Interviewer: The target is small ribosomal subunit protein uS5c from Emiliania huxleyi, and the design is a 76-residue helical minibinder.

Target sequence: MVDRKRNYKDRDNRVEWEERVVSVQRVTKVVKGGKKLSFRAVVVVGDQQGKVGVGVGKASDVSTAVRKGVTDGKKNVITVPLTSSNSIPHKINGRFGAAKLVLRPSAPGCGVIAGGAPRIVLELAGIKNILSKQLGSNSLLNNARATIDGLSNLRTFVA

Starting binder: SFNRIMQKFMDAMKQAHWEGFEEYAQKHLDEALEEARKEGVDQALLRKNLLQLIPSYKEQARRRHEREERERRHHQ

Predicted starting complex, target first:
């Protein structure tokens, strides 16, 4: 049980991953002997302290697909250079497949202005102030990955 | 179809609050199953998979609630 065993670490063990399911789709796989139904889960994992990853899992049931997606996401974690205002240091574009988006820093108190899948990635990365705009495909997976692409290319400028 | 009903359920669950979570989840599960019945979608398969998703959304709602409560108490 989780509630009692947390008291000695009640002071925010932020190494614990938060997991959110972005989408689950039933898919048909063509295999030898016919077609099989399986599920594809898109999952985001993050520590809300700059680390975030997107994973995909496929399995014959949803529970297993999600678990595989979590494992996959933890293998593909990036570290976001968060500013002191819990935003990003500069404007950046992200791309994956036909998905494109723009990410812009914003002031404290503005919140996360993002659609669907990008919003989940940004929140789990620990970003609290950001502006985003989707410019391409509406694919949930590709937009989550495009967000990761943009965030992974952020740089910290000293001048 | 199956994926549309499933996505509609997931979109609704993303908005779930900790307070009243069980009633909210049950309401949307019932609505998804009724929609599946009307469209000829496999209700048993849908129910099984939607039930597998509910714990994740419950945990999401719990974490949101705890963050909000912590912020409110820090104000006092």

What is the site like?

Designer: It spans target strands running from Glu18 to Arg26, nearby Phe39, and a helix carrying Val62 and Ser63. Every structure and binding outcome here is computed rather than measured. Each mutant is built on the best binder so far, the reference, and compared with it.

Interviewer: Binder Asn3 touches target Gln25 and hydrogen-bonds to the Arg26 backbone, while Tyr57 grazes target Val21. Tell me if changing asparagine 3 to tryptophan and tyrosine 57 to phenylalanine compromises binding.

Designer: Yes, predicted binding is severely compromised, and no reliable placement emerges. Losing the asparagine's backbone bond may matter, but there are no trustworthy contacts to confirm it.

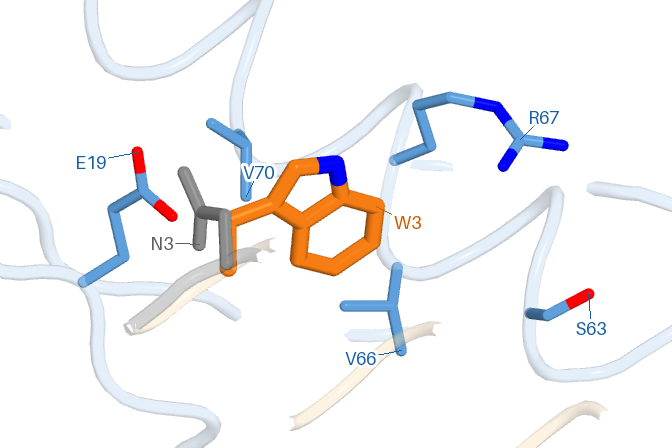
Asparagine 3 to tryptophan, with the old binder overlaid on the new pose, shows the old side chain in gray, the new in orange, and target Glu19, Ser63 and Val66 in blue. Throughout, dashed lines are the polar contacts of just the one model drawn; the discussion ignores those that don't recur across predictions.

Interviewer: Binder Gln7 brushes target Ser23 and Leu140, and Gln52 hydrogen-bonds to the backbone of target Val62 and Ser63. Does changing glutamine 7 to arginine and glutamine 52 to tyrosine compromise recognition?

Designer: Yes, modelled recognition suffers. Arg7 rests on target Leu140, and Tyr52 covers target Val62, Ser63 and Val66. That packing probably fails to replace the backbone bonds.

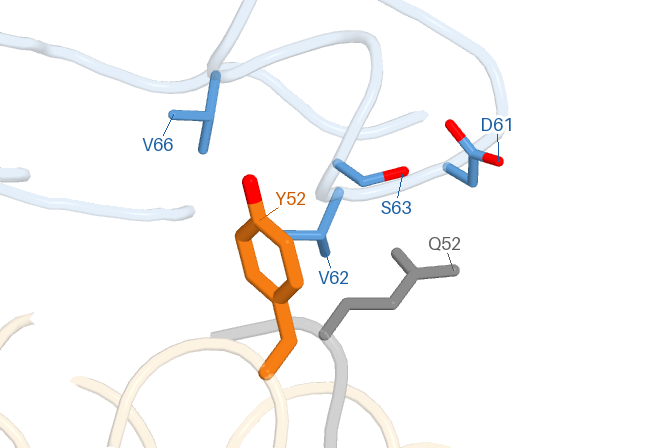
Glutamine 52 to tyrosine is shown beside target Val62, Ser63 and Val66.

Interviewer: Binder Phe2 lies against target Arg26 and Phe39, and Asn49 against target Phe39 and Val62. Would you estimate that phenylalanine 2 to isoleucine with asparagine 49 to valine strengthens, weakens or preserves binding?

Designer: It weakens it greatly, by this prediction. The binder has no dependable pose, so I can only suggest that these branched side chains fit poorly around target Phe39.

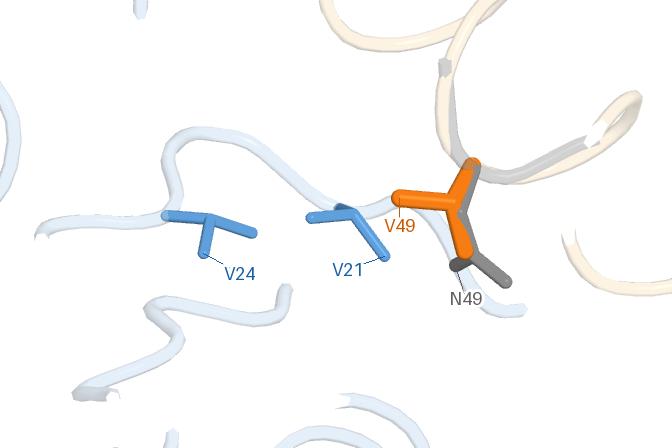
Asparagine 49 to valine appears near target Val21 and Val24, with the old binder overlaid.

Interviewer: Binder Asn49 and Gln52 both meet target Val62. Does asparagine 49 to methionine with glutamine 52 to isoleucine improve binding, or is it a liability?

Designer: It's a major predicted liability, leaving the placement uncertain. Neither new side chain can hydrogen-bond as Gln52 does, which may be the cause.

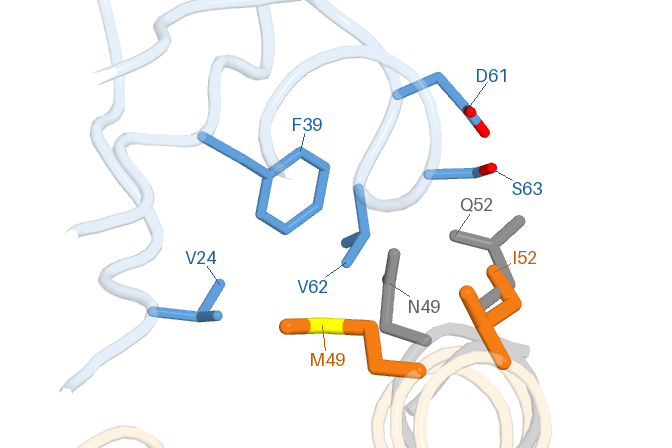
Asparagine 49 to methionine and glutamine 52 to isoleucine appear with target Phe39, Val62 and Ser63.

Interviewer: Binder Gln7 skims target Ser23, and Asn49 sits on target Phe39 and Val62. Quick check on glutamine 7 to methionine with asparagine 49 to phenylalanine: gain, loss or wash?

Designer: A large computed loss. With no credible complex to inspect, I can't assign it to either change.

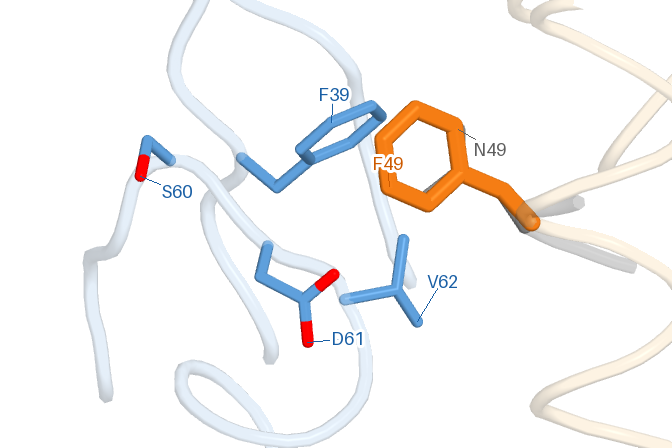
Asparagine 49 to phenylalanine is drawn with target Phe39, Asp61 and Val62.

Interviewer: Binder Met6 touches target Val24, Leu45 grazes target Arg26, and Trp18, in a loop, has no lasting contact. Tell me if methionine 6 to phenylalanine, tryptophan 18 to leucine and leucine 45 to glutamate compromise binding.

Designer: No, predicted binding is about the same, so the reference stays. Phe6 reaches target Val24 and Val62, Glu45 forms a salt bridge with target Arg26, and binder Asn49 bonds to the target Val62 backbone. Extra contacts need not mean a better design.

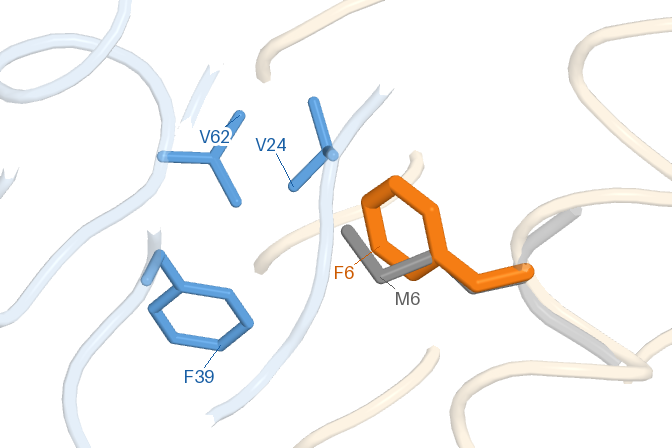
Methionine 6 to phenylalanine is shown among target Val24, Phe39 and Val62.

Interviewer: Binder Met10 rests on target Ser23 and Val24, Leu45 is near target Arg26, and Asn49 meets target Phe39 and Val62. Do methionine 10 to isoleucine, leucine 45 to glutamate and asparagine 49 to glutamine compromise recognition?

Designer: No, predicted recognition improves greatly, and all three enter the reference. Ile10 keeps the same partners, and Glu45 makes only glancing contact. Gln49 adds target Asp61 and a bond to the Val62 backbone, while binder Tyr57 bonds to the target Val21 backbone. The longer amide may fit better, but no change is isolated.

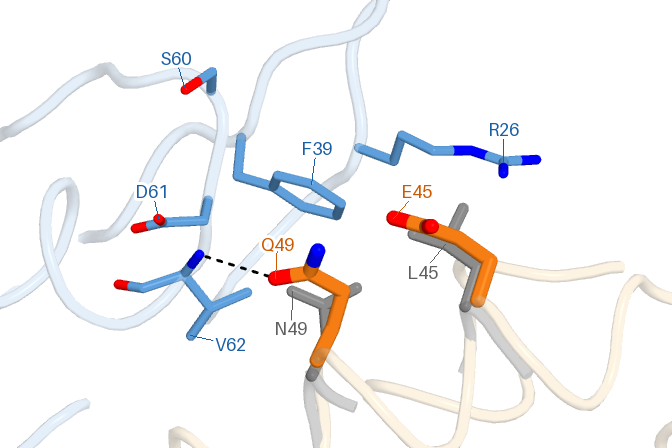
Asparagine 49 to glutamine and leucine 45 to glutamate appear with target Arg26, Phe39 and Val62.

Interviewer: Binder Gln52 bonds to target Val62 and Ser63, and Gln60 leans on target Arg20. What's your estimate for glutamine 52 to arginine with glutamine 60 to aspartate: stronger, weaker or preserved?

Designer: Much weaker, as modelled. Arg52 pairs with target Asp61, and Asp60 with target Arg20. These salt bridges apparently can't offset losing the backbone bonds and placing Asp60 near the like charge of target Glu18.

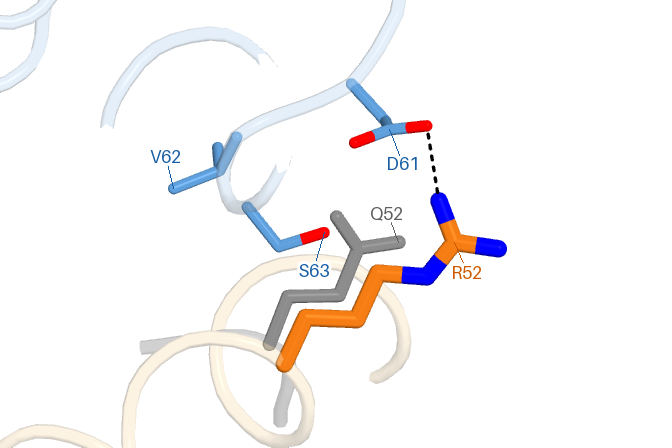
Glutamine 52 to arginine is shown beside target Asp61, Val62 and Ser63.

Interviewer: Binder Lys14 bonds to the target Val22 backbone and touches Ile120, while Gln52 holds the target helix. Is lysine 14 to asparagine with glutamine 52 to phenylalanine an improvement or a liability?

Designer: A predicted liability. Asn14 bonds to the target Val21 backbone instead, and Phe52 lies over target Val62, Ser63 and Val66. As with tyrosine, a ring seems a poor substitute for the amide at 52.

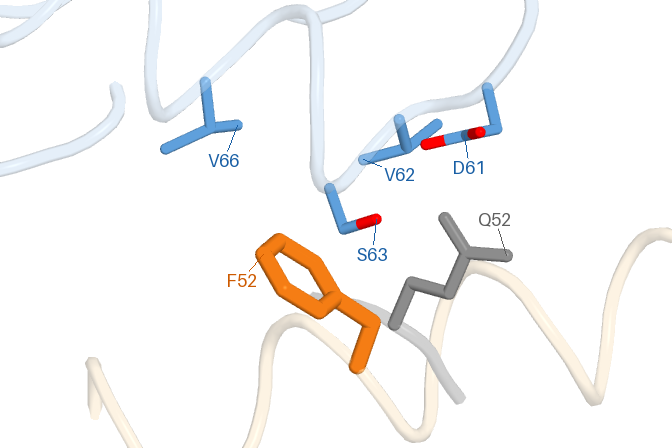
Glutamine 52 to phenylalanine is drawn with target Val62, Ser63 and Val66.

Interviewer: Binder Phe2 contacts target Arg26 and Phe39, and Arg67 forms a salt bridge with target Glu18. Phenylalanine 2 to glutamate with arginine 67 to leucine: gain, loss or wash?

Designer: A heavy predicted loss, with no convincing bound arrangement. Giving up aromatic packing at one end of the site and a charge pair at the other may be too much.

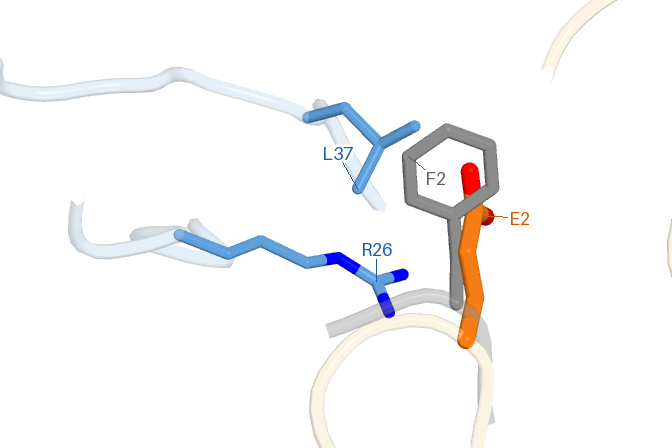
Phenylalanine 2 to glutamate appears near target Arg26 and Leu37, with the old binder overlaid.

Interviewer: Binder Gln49 and Tyr57 bond to the target backbone at Val62 and Val21, respectively. Tell me if glutamine 49 to tyrosine with tyrosine 57 to isoleucine compromises binding.

Designer: No, computed binding is essentially intact, and the reference stands. Both bonds go and Ile57 loses steady contact, but Tyr49 still lies on target Phe39, Asp61 and Val62. A salt bridge from binder Glu45 to target Arg26 may help compensate.

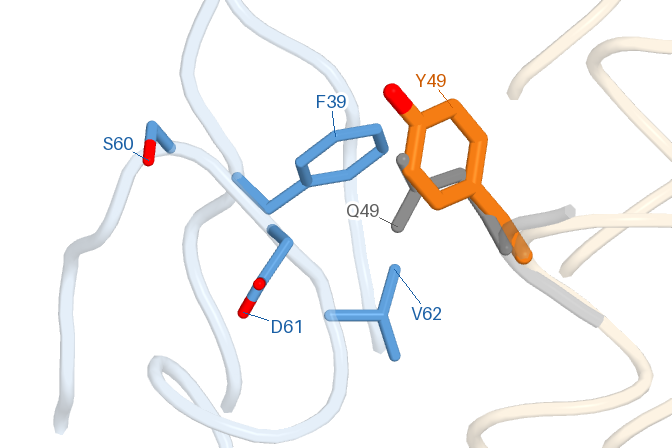
Glutamine 49 to tyrosine is shown with target Phe39, Asp61 and Val62.

Interviewer: Binder Gln7 touches target Ser23, Gln52 bonds to the target helix, and Glu71 has no steady partner. Do glutamine 7 to leucine, glutamine 52 to glutamate and glutamate 71 to aspartate compromise recognition?

Designer: Yes, badly, in the prediction. The binder shifts, Leu7 lies along target Val21 to Ser23, and binder Asn3 lets go of target Arg26. Asp71 stays free. Glu52 loses the backbone bonds and sits near target Asp61, so repulsion plausibly contributes.

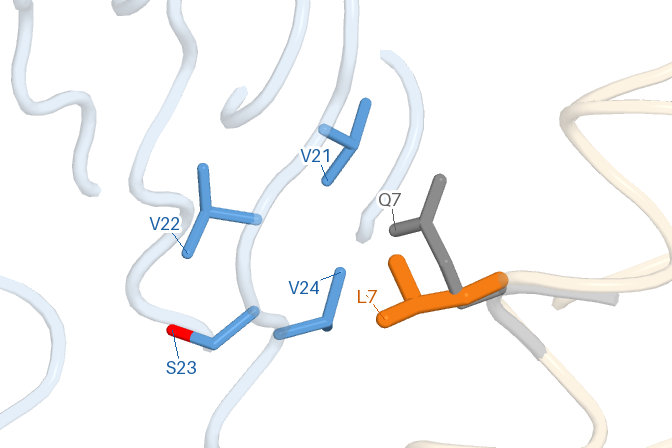
Glutamine 7 to leucine appears along target Val21 to Val24, with the old binder overlaid.

Interviewer: Binder Ser56 hardly reaches target Val21 and Val66, and Tyr57 bonds to the target Val21 backbone. Would serine 56 to isoleucine with tyrosine 57 to phenylalanine strengthen, weaken or preserve binding?

Designer: Strengthen it slightly, by this prediction, and both carry forward. Ile56 settles on target Val66 and Phe57 on target Val21, and nonpolar side chains probably suit those valines. Phe57 is also in the first mutant, which points suspicion there toward Trp3, though the backgrounds differ.

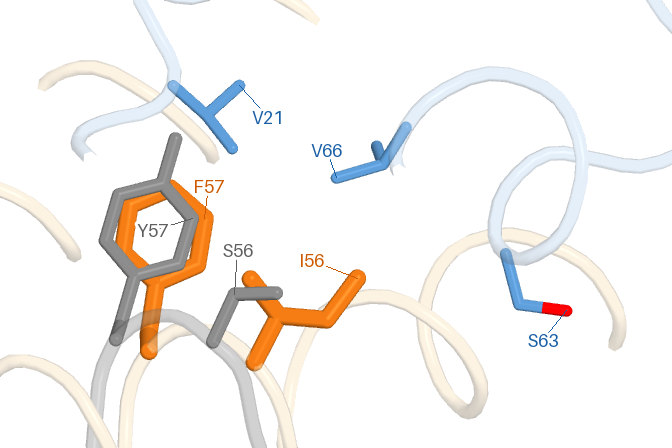
Serine 56 to isoleucine and tyrosine 57 to phenylalanine appear with target Val21, Ser63 and Val66.

Interviewer: Binder Ile10 sits on target Ser23 and Val24, while Lys14 and Gln49 bond to target Val22 and Val62. Are isoleucine 10 to threonine, lysine 14 to asparagine and glutamine 49 to phenylalanine an improvement or a liability?

Designer: Neither; they're predicted to be roughly neutral and aren't kept. Thr10 only skims the strand, and Phe49 retains just target Phe39. New bonds from Asn14 to the target Val21 backbone and from binder Gln7 to target Ser23 may balance that.

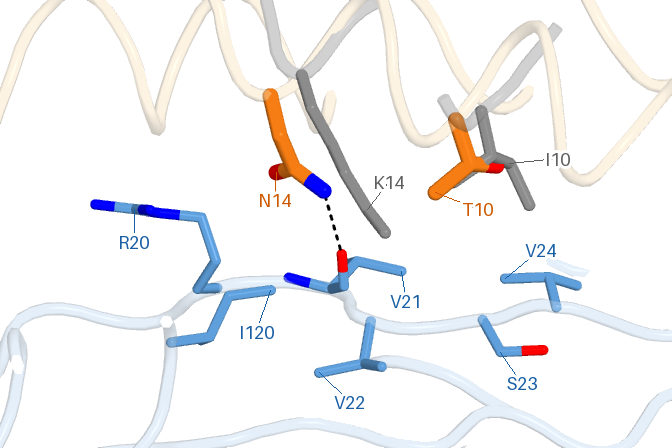
Lysine 14 to asparagine and isoleucine 10 to threonine are shown along target Arg20 to Val24.

Interviewer: Binder Phe2 meets target Arg26 and Phe39, Gln7 bonds to the target Val22 backbone, and Arg70 pairs with target Glu16. Phenylalanine 2 to aspartate, glutamine 7 to histidine and arginine 70 to asparagine: gain, loss or wash?

Designer: A modelled loss. Asp2 forms a salt bridge with target Arg26 but leaves Phe39, His7 bonds to the target Val24 backbone, and Asn70 has no partner. The missing ring or the missing Arg70 pairing could be responsible.

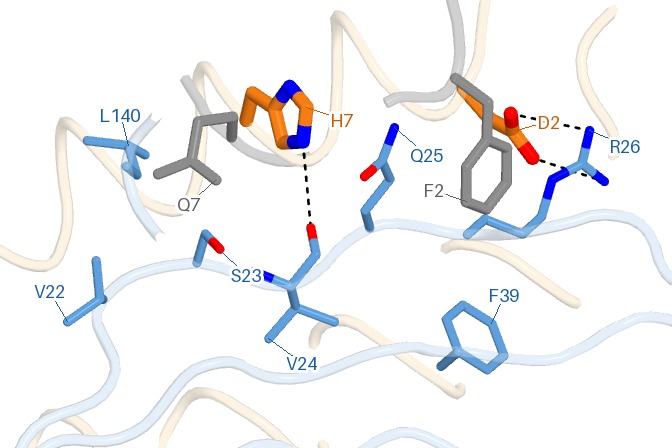
Glutamine 7 to histidine and phenylalanine 2 to aspartate appear with target Val24, Arg26 and Phe39.

Interviewer: Binder Trp18, in the loop, and Glu22, in the second helix, make no steady target contact. Tell me if tryptophan 18 to tyrosine with glutamate 22 to arginine compromises binding.

Designer: No, expected binding is about level, and the reference is unchanged. Neither new residue engages the target, which is probably why.

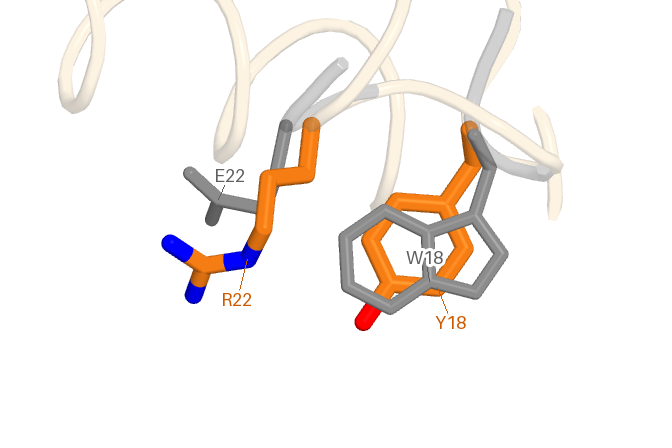
Tryptophan 18 to tyrosine and glutamate 22 to arginine are shown with no target residue close enough to draw.

Interviewer: Binder Lys14 contacts target Val22 and Ile120, Glu45 touches target Leu37, and Arg67 pairs with target Glu18. Do lysine 14 to methionine, glutamate 45 to valine and arginine 67 to serine compromise recognition?

Designer: No, predicted recognition is largely unaffected, and none is adopted. Met14 keeps target Ile120, while Val45 and Ser67 make only faint contact. Removing binder Arg67 costs a salt bridge but also takes a positive charge away from target Arg20, so the effects may cancel.

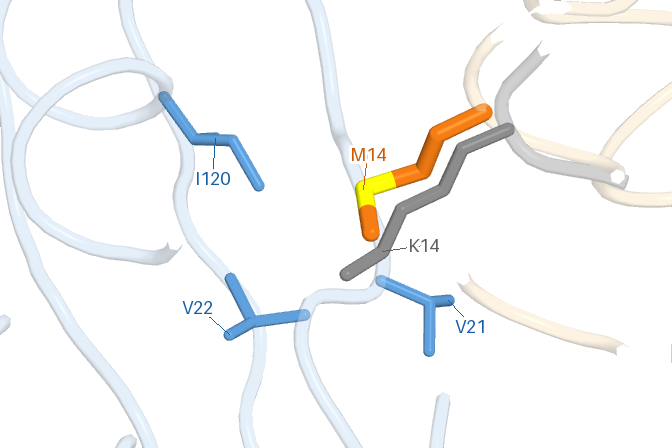
Lysine 14 to methionine is drawn beside target Val21, Val22 and Ile120.

Interviewer: Binder Glu45 rests on target Leu37, and Gln49 touches target Phe39 and bonds to the Val62 backbone. What's your estimate for glutamate 45 to isoleucine with glutamine 49 to tyrosine: stronger, weaker or preserved?

Designer: Weaker, as computed. Ile45 grazes target Arg26, Tyr49 packs without the backbone bond, and binder Phe2 loses target Phe39. In both neutral mutants with a ring at 49, Glu45 pairs with target Arg26, so the ring may need that support.

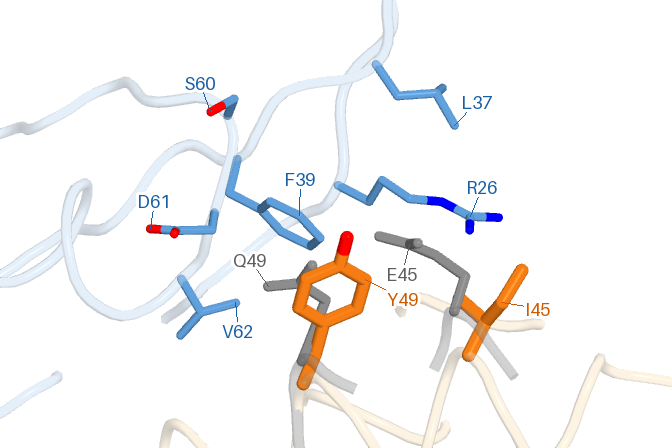
Glutamine 49 to tyrosine and glutamate 45 to isoleucine appear with target Arg26, Phe39 and Val62.

Interviewer: Binder Lys14 bonds to the target Val22 backbone, and Glu66 has no stable contact. Does lysine 14 to asparagine with glutamate 66 to arginine improve binding, or is it a liability?

Designer: It improves predicted binding slightly, and both are kept. Asn14 bonds to the target Val21 backbone, and Arg66 stays unpaired. Binder Gln7 gains target Leu140, and binder Glu71 pairs with target Lys128. A small adjustment in fit may explain it, but neither change can take the credit alone.

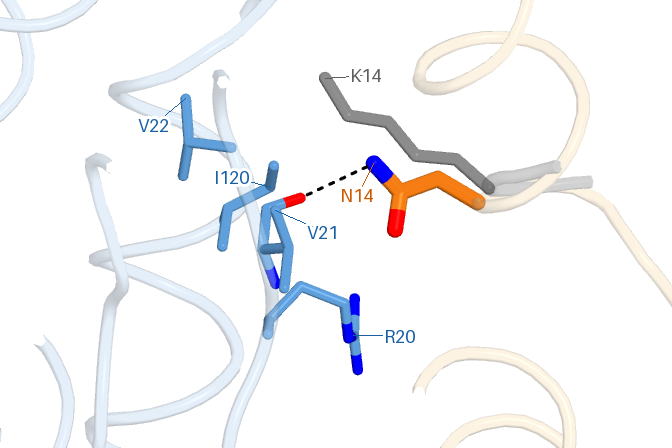
Lysine 14 to asparagine is shown with target Arg20, Val21, Val22 and Ile120.

Interviewer: Which design is best overall?

Designer: That one, with far better predicted binding than the start. It carries Ile10, Asn14, Glu45, Gln49, Ile56, Phe57 and Arg66.

Its sequence is: SFNRIMQKFIDAMNQAHWEGFEEYAQKHLDEALEEARKEGVDQAELRKQLLQLIPIFKEQARRRHRREERERRHHQ

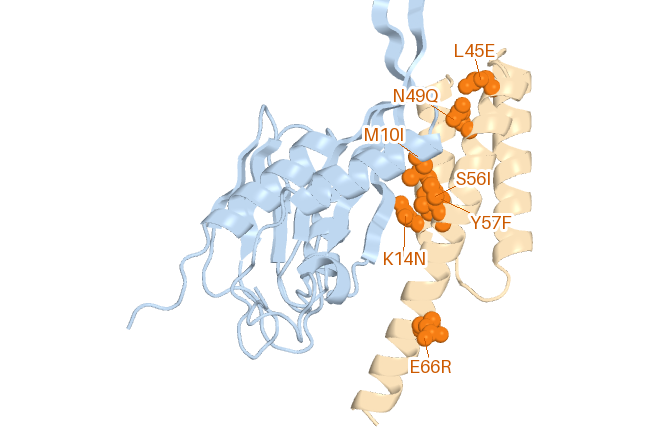
The whole complex shows the target in pale blue and the binder in pale orange, with side chains that differ from the start as orange spheres.

Interviewer: So what does this target want from a binder?

Designer: The predictions favor amides that reach its backbone, surrounded by nonpolar packing, though grouped changes make each preference an inference. On the binder's first helix, that means aromatic Phe2 against target Arg26 and Phe39, with Met6 and Ile10 on target Val24. Binder Asn3, Gln7 and Asn14 bond along the target strand.

On the binder's third helix, they favor Gln49 and Gln52 bonding around target Val62, and nonpolar Leu53, Ile56 and Phe57 on target Val62, Val66 and Val21. Binder positions 18 and 22 look permissive, and the outlying salt bridges seem negotiable.

They argue against replacing binder Gln52 or Phe2, since every mutant that does so fares worse. Also avoid a negative charge beside target Asp61 and, more tentatively, bulk at binder position 3 or a ring at 49 without Glu45.